Engineer: A methionine sits amid the hydrophobic residues of this site, on a DUF1440 domain-containing protein from the Terrabacteria group.

The target sequence is: MRDAGRGLLAGTMATVGMSALMLAGRRAGLLGKMPPEKITAHLLDRLGLRHDRETQDLLATLLHVGFGALAGAGFEVARRRLRPPLPRLLQGLAFGTAVWTVSYAGWVPALGIMAPPNRDRPGRPAVMLAAHWVYGALLALLSGPQNPAARRRGR

The starting minibinder, 83 residues long, is: QIYDDDDDDDYDDDDDDDDDKKKRKKGRKRSDKFYVAQIIANSKFALNFMKINDDDDDDDVYYVKIVAKIFLKIGKIAEKIVQ

Predicted complex (target, then binder):
């Protein structure tokens, strides 16, 4: 129970790091609209919900953080279940890359929300991949040990 | 065709009679403020969470505090930049 809560906290802080890189990328002219903004707008349009621009931006930010927190909890559970024989940092980087592949290169373009990465604006796919690497690295750094029960028992 | 507009810096506001530069700048500034608020609020939450939970013996606890302090500083700098 404590480990799932740590995964949520780690995911939330990892998302903070990702957001900081995404914000820097937008300020540098590389992103334009953020993927969470496009995803949220698409979802609201599909549901027939009209909201003012501030409400849509708030929802985009909340979904962004909620997804990152839940993915962090999932990362923690998966590490405990699978116990990969990899350094923690590589587990995080692999996870971040997988999330980018499944979402940014997967269901997001498949649903028509954004162009696929090979047709996206120059630089945005790379910035988003780097942002997912920041997310994954922070997630690994902030997650607990793979064997919390073994630590208690291994004495 | 559907994907041609996803690369521009323009925000998808429903007002298409106005000057696009002013509209894009307002939309970007609004959105940036929410990401800055997210960075600051979640960093503060993590720091307060660590204070409330009397956890005193784990190296991973130190990493959460260090990371949250760094991003709180980054968030405050970003807040000045975004205005």
């Amino acid at each position: 129970m404590r480990d799932a809560g740590r995964g949520l906290l780690a995911g939330t802080m990892a998302t903070v790091g990702m957001s900081a890189l995404m914000l820097a990328g937008r300020r540098a002219g590389l992103l334009g609209k953020m993927p969470p903004e496009k995803i949220t707008a698409h979802l609201l349009d599909r549901l027939g919900l009209r909201h003012d621009r501030e409400t849509q931006d708030l929802l985009a930010t909340l979904l962004h953080v909620g997804f990152g927190a839940l993915a962090g909890a999932g990362f923690e559970v998966a590490r405990r279940r699978l116990r990969p024989p990899l350094p923690r940092l590589l587990q995080g980087l692999a996870f971040g890359t997988a999330v980018w592949t499944v979402s940014y290169a997967g269901w997001v373009p498949a649903l028509g929300i954004m162009a696929p990465p090979n047709r996206d604006r120059p630089g945005r796919p790379a910035v988003m991949l780097a942002a997912h690497w920041v997310y994954g690295a922070l997630l690994a750094l902030l997650s607990g040990p793979q064997n919390p029960a073994a630590r208690r028992r291994g004495r | 065709q559907i994907y041609d507009d996803d690369d521009d810096d323009d925000y998808d506001d429903d007002d298409d009679d106005d000057d696009d530069k002013k509209k894009r700048k307002k939309g970007r500034k609004r959105s940036d403020k929410f990401y800055v608020a997210q960075i600051i609020a979640n960093s503060k939450f993590a720091l307060n969470f660590m204070k409330i939970n009397d956890d005193d013996d784990d190296d991973d606890v130190y990493y959460v505090k260090i990371v949250a302090k760094i991003f709180l500083k980054i968030g405050k700098i970003a807040e000045k930049i975004v205005q």

How do they meet?

Analyst: All structures and binding effects here are computed, so experiments might show something different. That methionine is the target's M13, which meets the binder's A46 from helix 1 and A68 and F71 from helix 2. The target's L9, V16 and L142 extend this nonpolar surface. At the polar end of the site, binder R30 forms a salt bridge with target D57, and binder D32 pairs with target R26 and R27.

Engineer: True or false: mutating the binder with S43W and V64L would cost it some binding.

Analyst: True, and the predicted loss is large. In the parent sequence, S43 on helix 1 grazes target M13 and V16, while V64 on helix 2 rests against target L142. The new design has no reliable placement on the target. Tryptophan may be too bulky there, but either mutation could be responsible.

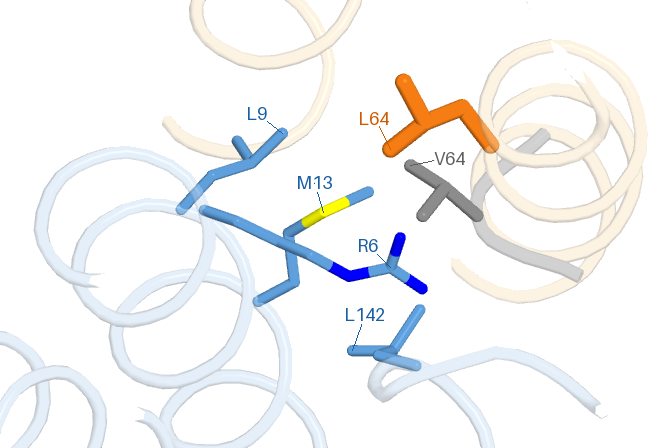
V64L is shown with the old side chain in gray, the new one in orange, and target R6, L9, M13 and L142 in blue. These views use one predicted model apiece and draw its polar contacts as dashes; the text goes by what most predictions agree on, which may be fewer bonds.

Engineer: Say whether D4E with V64I raises binding.

Analyst: It doesn't; predicted binding is flat. Loop position 4 has no lasting contact with either acid in place. Isoleucine adds a carbon at 64, keeping target L142 and reaching L9, while binder F71 loses target A20. The parent sequence stays.

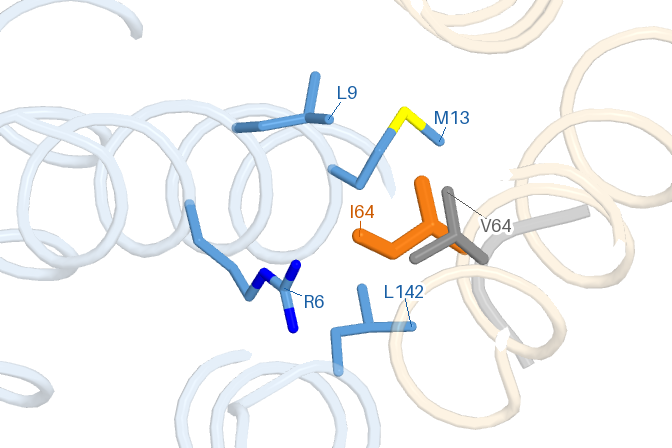
V64I is shown with target R6, L9, M13 and L142.

Engineer: Would D9M with D60V be a step backward?

Analyst: No, the prediction is more like standing still. Binder loop position 9 stays disengaged. On helix 2, D60V gives up a salt bridge to target R88 and only brushes target L142, S143 and G144, which suggests the bridge is dispensable.

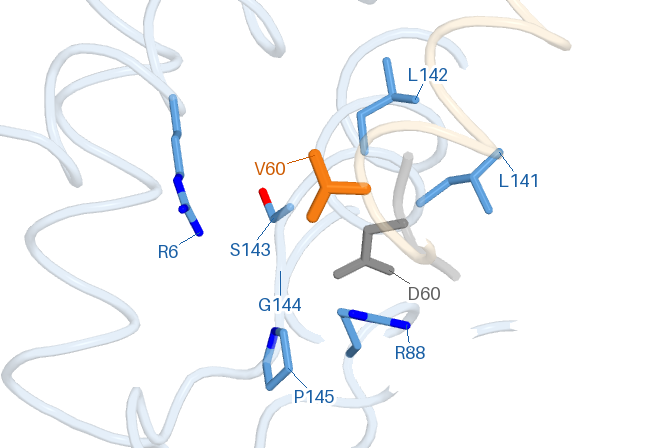
D60V is shown with target residues including R88, L142, S143 and G144.

Engineer: Would the binder bind better or worse after Y3D and V64I?

Analyst: Neither; binding is expected to be similar. Loop position 3 has no stable contact as tyrosine or aspartate. I64 again adds target L9 to L142, without evident benefit.

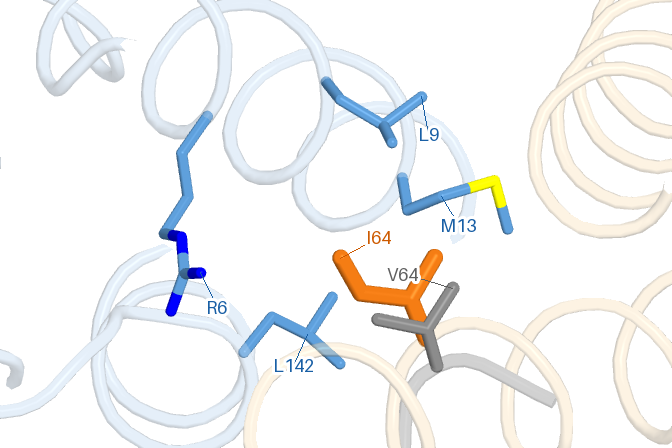
V64I appears beside target R6, L9, M13 and L142.

Engineer: What consequence does D6V with V64I have for binding?

Analyst: Essentially none is predicted. Binder position 6 takes no regular part in the interface, whether charged or hydrophobic, and I64 spans target L9 and L142 once more. That added contact seems insufficient to improve this parent sequence.

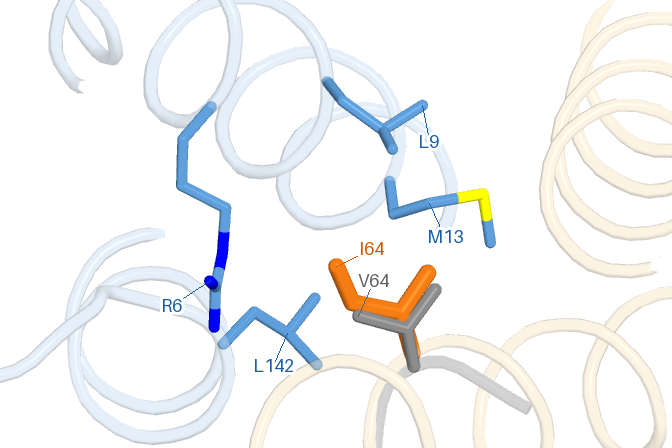
V64I is drawn among target R6, L9, M13 and L142.

Engineer: True or false: R30K with Y63H would cost some binding.

Analyst: True, binding is predicted to fall. R30 on helix 1 lies against target R53, E54 and D57, pairing with D57 despite the like charge of R53. Lysine keeps the charge but holds none of these contacts, perhaps because it lacks arginine's reach and broad hydrogen-bonding tip. On helix 2, Y63 leans on target L141, whereas the smaller histidine only skims L141 and L142. Binder V64 also loses target L142, so both regions may contribute.

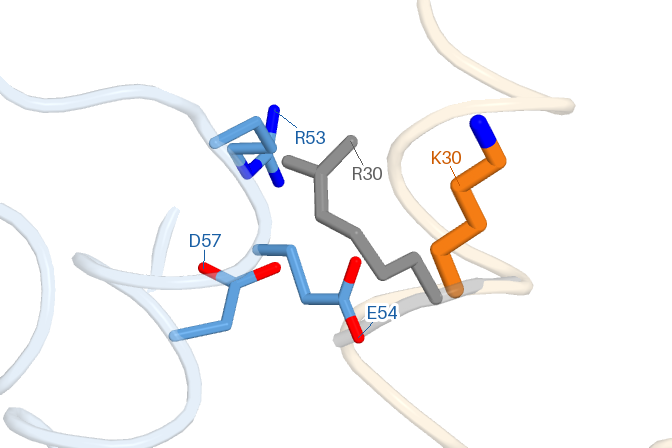
R30K is shown with target R53, E54 and D57.

Engineer: Does D9R with D12E raise binding?

Analyst: It doesn't; modelled binding stays level. Both mutations lie in the binder's acidic loop. Position 9 finds no lasting partner even with its charge reversed, and position 12 trades a glancing contact with target K33 for one with K38. Binder Y11 picks up target R121, to no apparent advantage.

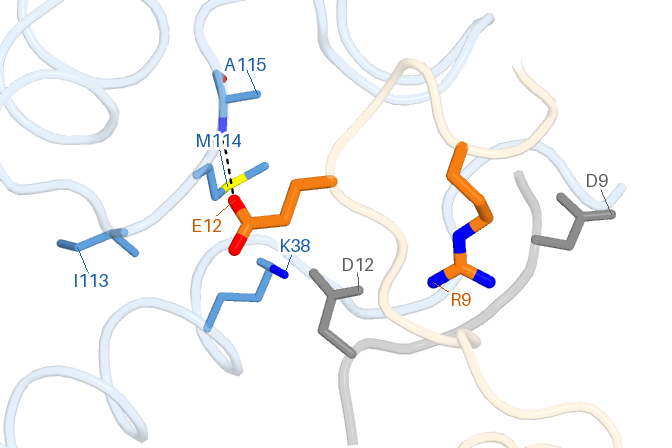
D12E and D9R are shown with target K38, I113, M114 and A115, with the old binder laid onto the new pose.

Engineer: Would N42P with I66K set the binder back?

Analyst: No, it is a predicted step forward, and this design becomes the parent sequence. N42 on helix 1 touches target T12 and V16, while proline meets V16 and V65. Position 66 on helix 2 stays out of steady contact. The binder shifts: its F34 gains target M34, E37 and A60, its R28 leaves target R26, and its R30 loses target E54 and the D57 salt bridge. Proline usually strains a helix, but its nonpolar ring may suit those valines better than an amide does. Its effect cannot be separated from that of I66K.

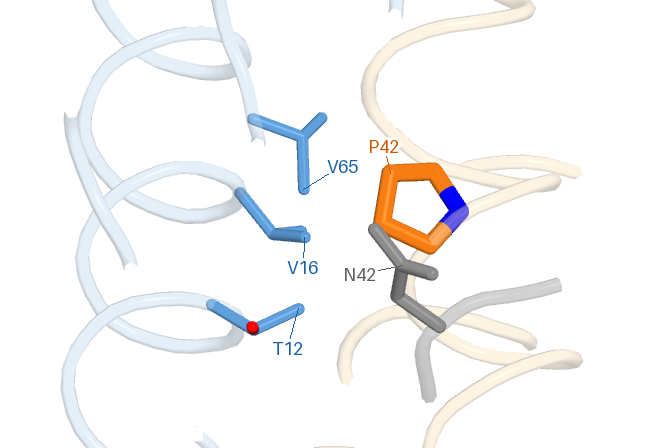
N42P is shown with target T12, V16 and V65.

Engineer: Is binding better or worse after F34R and D60V?

Analyst: Worse, by prediction. F34 on helix 1 lies against target M34, E37, D57 and A60. Arginine forms salt bridges with the two acids but drops the nonpolar partners. Binder D60, now paired with target R6, keeps the contact as valine but loses the salt bridge. The pose moves too, taking binder Y35 away from target R26, G32 and K33 and toward S19. The new charge pairs apparently fail to offset these changes.

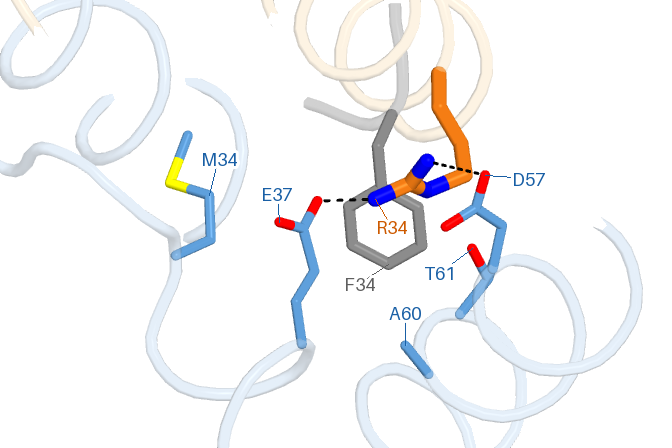
F34R is shown with target M34, E37, D57, A60 and T61.

Engineer: What do D55Q and A68M do to binding?

Analyst: Computed binding becomes much weaker. Loop position 55 has no regular partner before or after. Position 68 on helix 2 touches target M13 either way, but the binder moves: its F71 loses M13, while its V64 gains M13 and its F34 gains target T61. A long side chain may crowd a spot where alanine fits closely, though A68M is not tested alone.

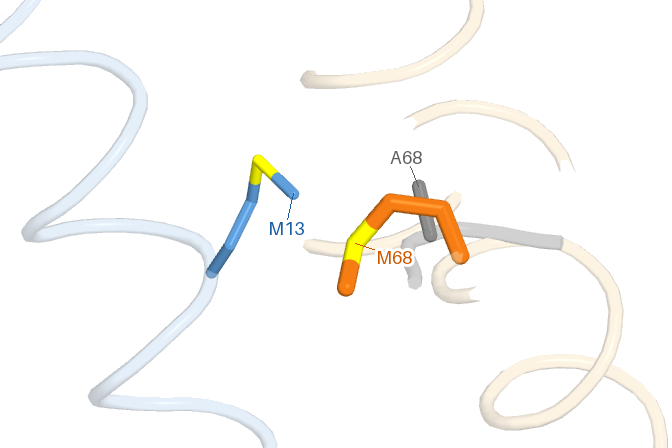
A68M is shown with target M13.

Engineer: True or false: F34S with V61M would sacrifice some binding.

Analyst: False; binding is predicted to hold. Serine replaces the ring's broad contacts with a hydrogen bond to target T61. On helix 2, V61 only grazes target L9, whereas methionine reaches target M1. In the shifted pose, binder R30 regains target E54 and D57, while binder Y35 loses target R26, G32 and K33. Gains and losses may cancel, and neither mutation is kept.

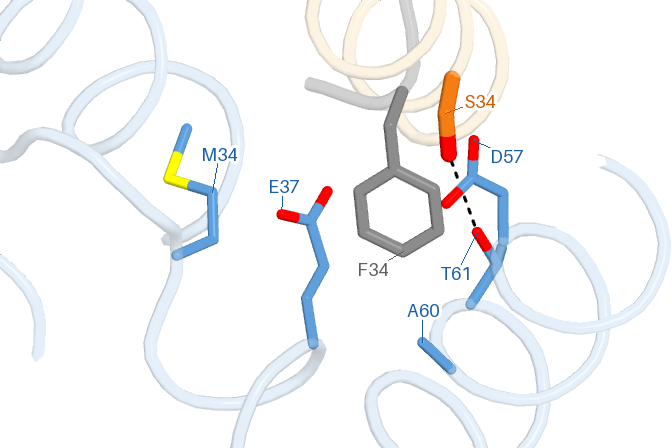
F34S is shown with target M34, E37, D57, A60 and T61.

Engineer: Say whether F49Y with V64I raises binding.

Analyst: It does in the prediction, and both mutations join the parent sequence. Position 49 on helix 1 keeps target L9, and position 64 keeps target L9 and L142, which valine already reaches in this background. Those local contacts don't explain the gain. The pose adjusts, however: binder R30 recovers its salt bridge to target D57, binder S31 hydrogen-bonds to target R26, and binder F34 leaves target M34, E37 and A60. The earlier flat results with V64I hint at a role for F49Y, but they come from a different parent sequence.

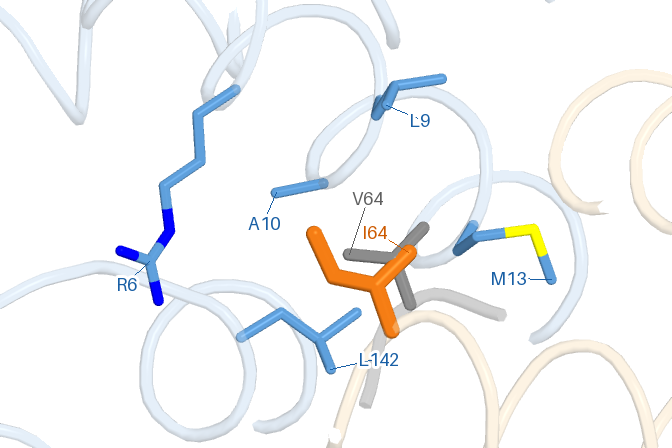
V64I is shown with target R6, L9, A10, M13 and L142.

Engineer: Would F34M with N53H be a step backward?

Analyst: Yes, modelled binding worsens. F34 now rests on target E54, D57 and L58; methionine keeps only D57 of those and adds E37. Binder position 53 on helix 1 has no persistent contact in either form. The binder shifts, gaining backbone hydrogen bonds to target R53 and R26 but losing the bond from its S31 to R26 and the contact from its Y35 to target S19. That rearrangement may be the cost.

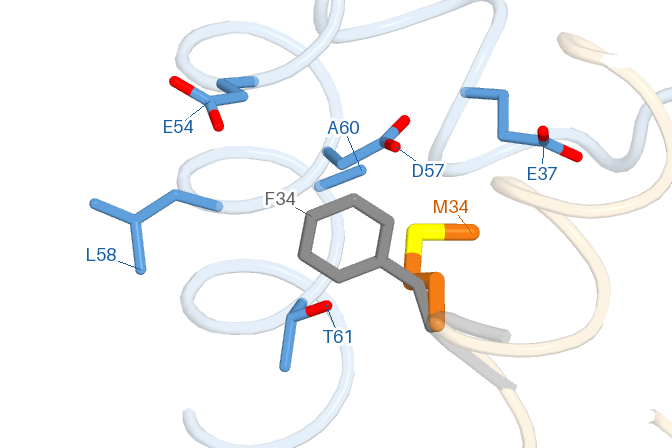
F34M is shown with target residues including E37, E54, D57 and L58.

Engineer: Would it bind better or worse after P42F and F71M?

Analyst: Neither; the prediction is about the same. Phenylalanine at 42 exchanges target V16 for T12 and V65. Methionine at 71 keeps target M13, V16 and G17 but loses L138. As the pose shifts, binder Q38 loses its hydrogen bond to target T61 and gains contact with V65. Both mutated positions seem to accept other nonpolar side chains, at least together.

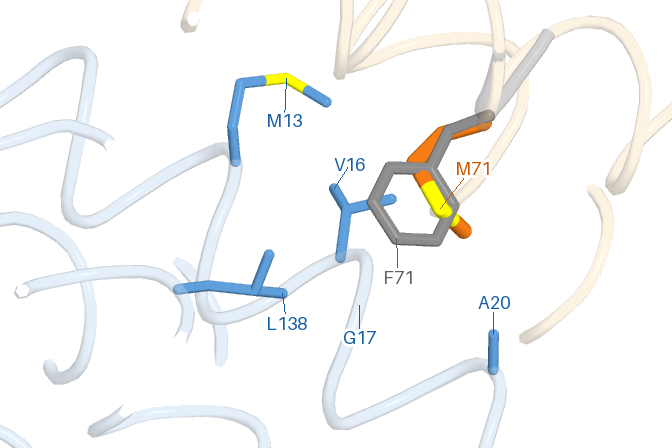
F71M is shown with target M13, V16, G17, A20 and L138.

Engineer: What consequence does F34L with D56E have?

Analyst: None of note for predicted binding. The pose moves, and leucine retains target D57 while giving up E54 and L58. Loop position 56 remains without a steady partner. An aromatic ring at 34 appears optional.

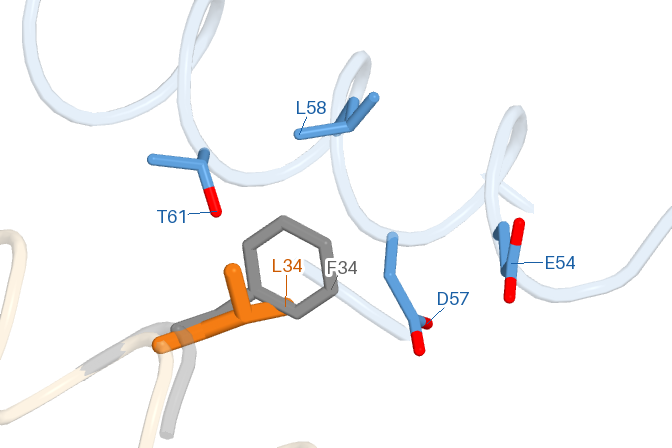
F34L is shown with target E54, D57, L58 and T61.

Engineer: True or false: D7T with A68S would cost some binding.

Analyst: False; binding is expected to be retained. Loop position 7 stays disengaged, and serine at 68 sits against target M13 as alanine does. Set beside the A68M design, this suggests that small size matters more there than strict hydrophobicity.

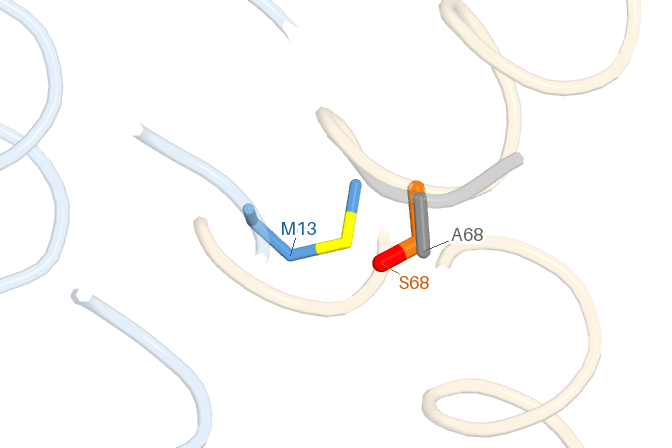
A68S is shown with target M13.

Engineer: Which design comes out best overall?

Analyst: The one carrying N42P, F49Y, V64I and I66K. It is predicted to bind better than the start, with a confidently modelled interface.

Its sequence is: QIYDDDDDDDYDDDDDDDDDKKKRKKGRKRSDKFYVAQIIAPSKFALNYMKINDDDDDDDVYYIKKVAKIFLKIGKIAEKIVQ

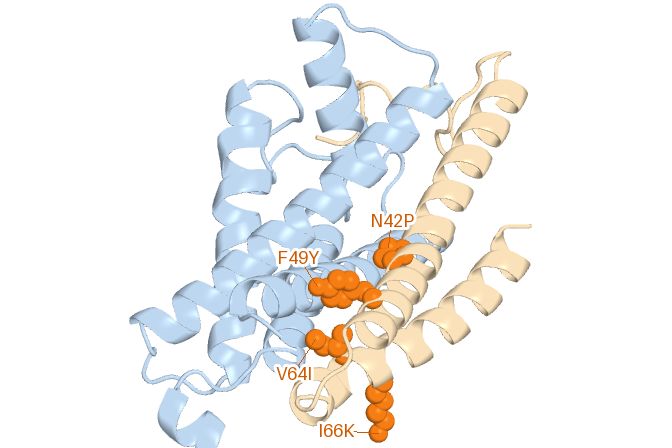
The final complex is shown with the target in pale blue, the binder in pale orange, and the side chains that differ from the start as orange spheres.

Engineer: So what does this target want from a binder?

Analyst: The predictions favor nonpolar cover over the target's L9, M13, V16 and L142. The binder's Y49, M50 and I64 cover L9; its A46, V67, A68 and F71 surround M13; its I39 and P42 meet V16; and its I64 and V67 reach L142. Binder position 68 seems to need a small side chain, while 42 and 71 allow some hydrophobic variety.

At the polar end, the favored design keeps binder R30 paired with target D57 and binder D32 with target R26 and R27, alongside hydrogen bonds from binder S31 and Q38. Binder position 34 follows no simple rule: designs with leucine or serine match phenylalanine, while those with arginine or methionine fall behind.

Because the mutations come in pairs, the cautions are inferences. The predictions argue most strongly against bulk at binder position 68 and against S43W with V64L, and also against R30K with Y63H. They give little reason to adjust the acidic loop near the binder's start.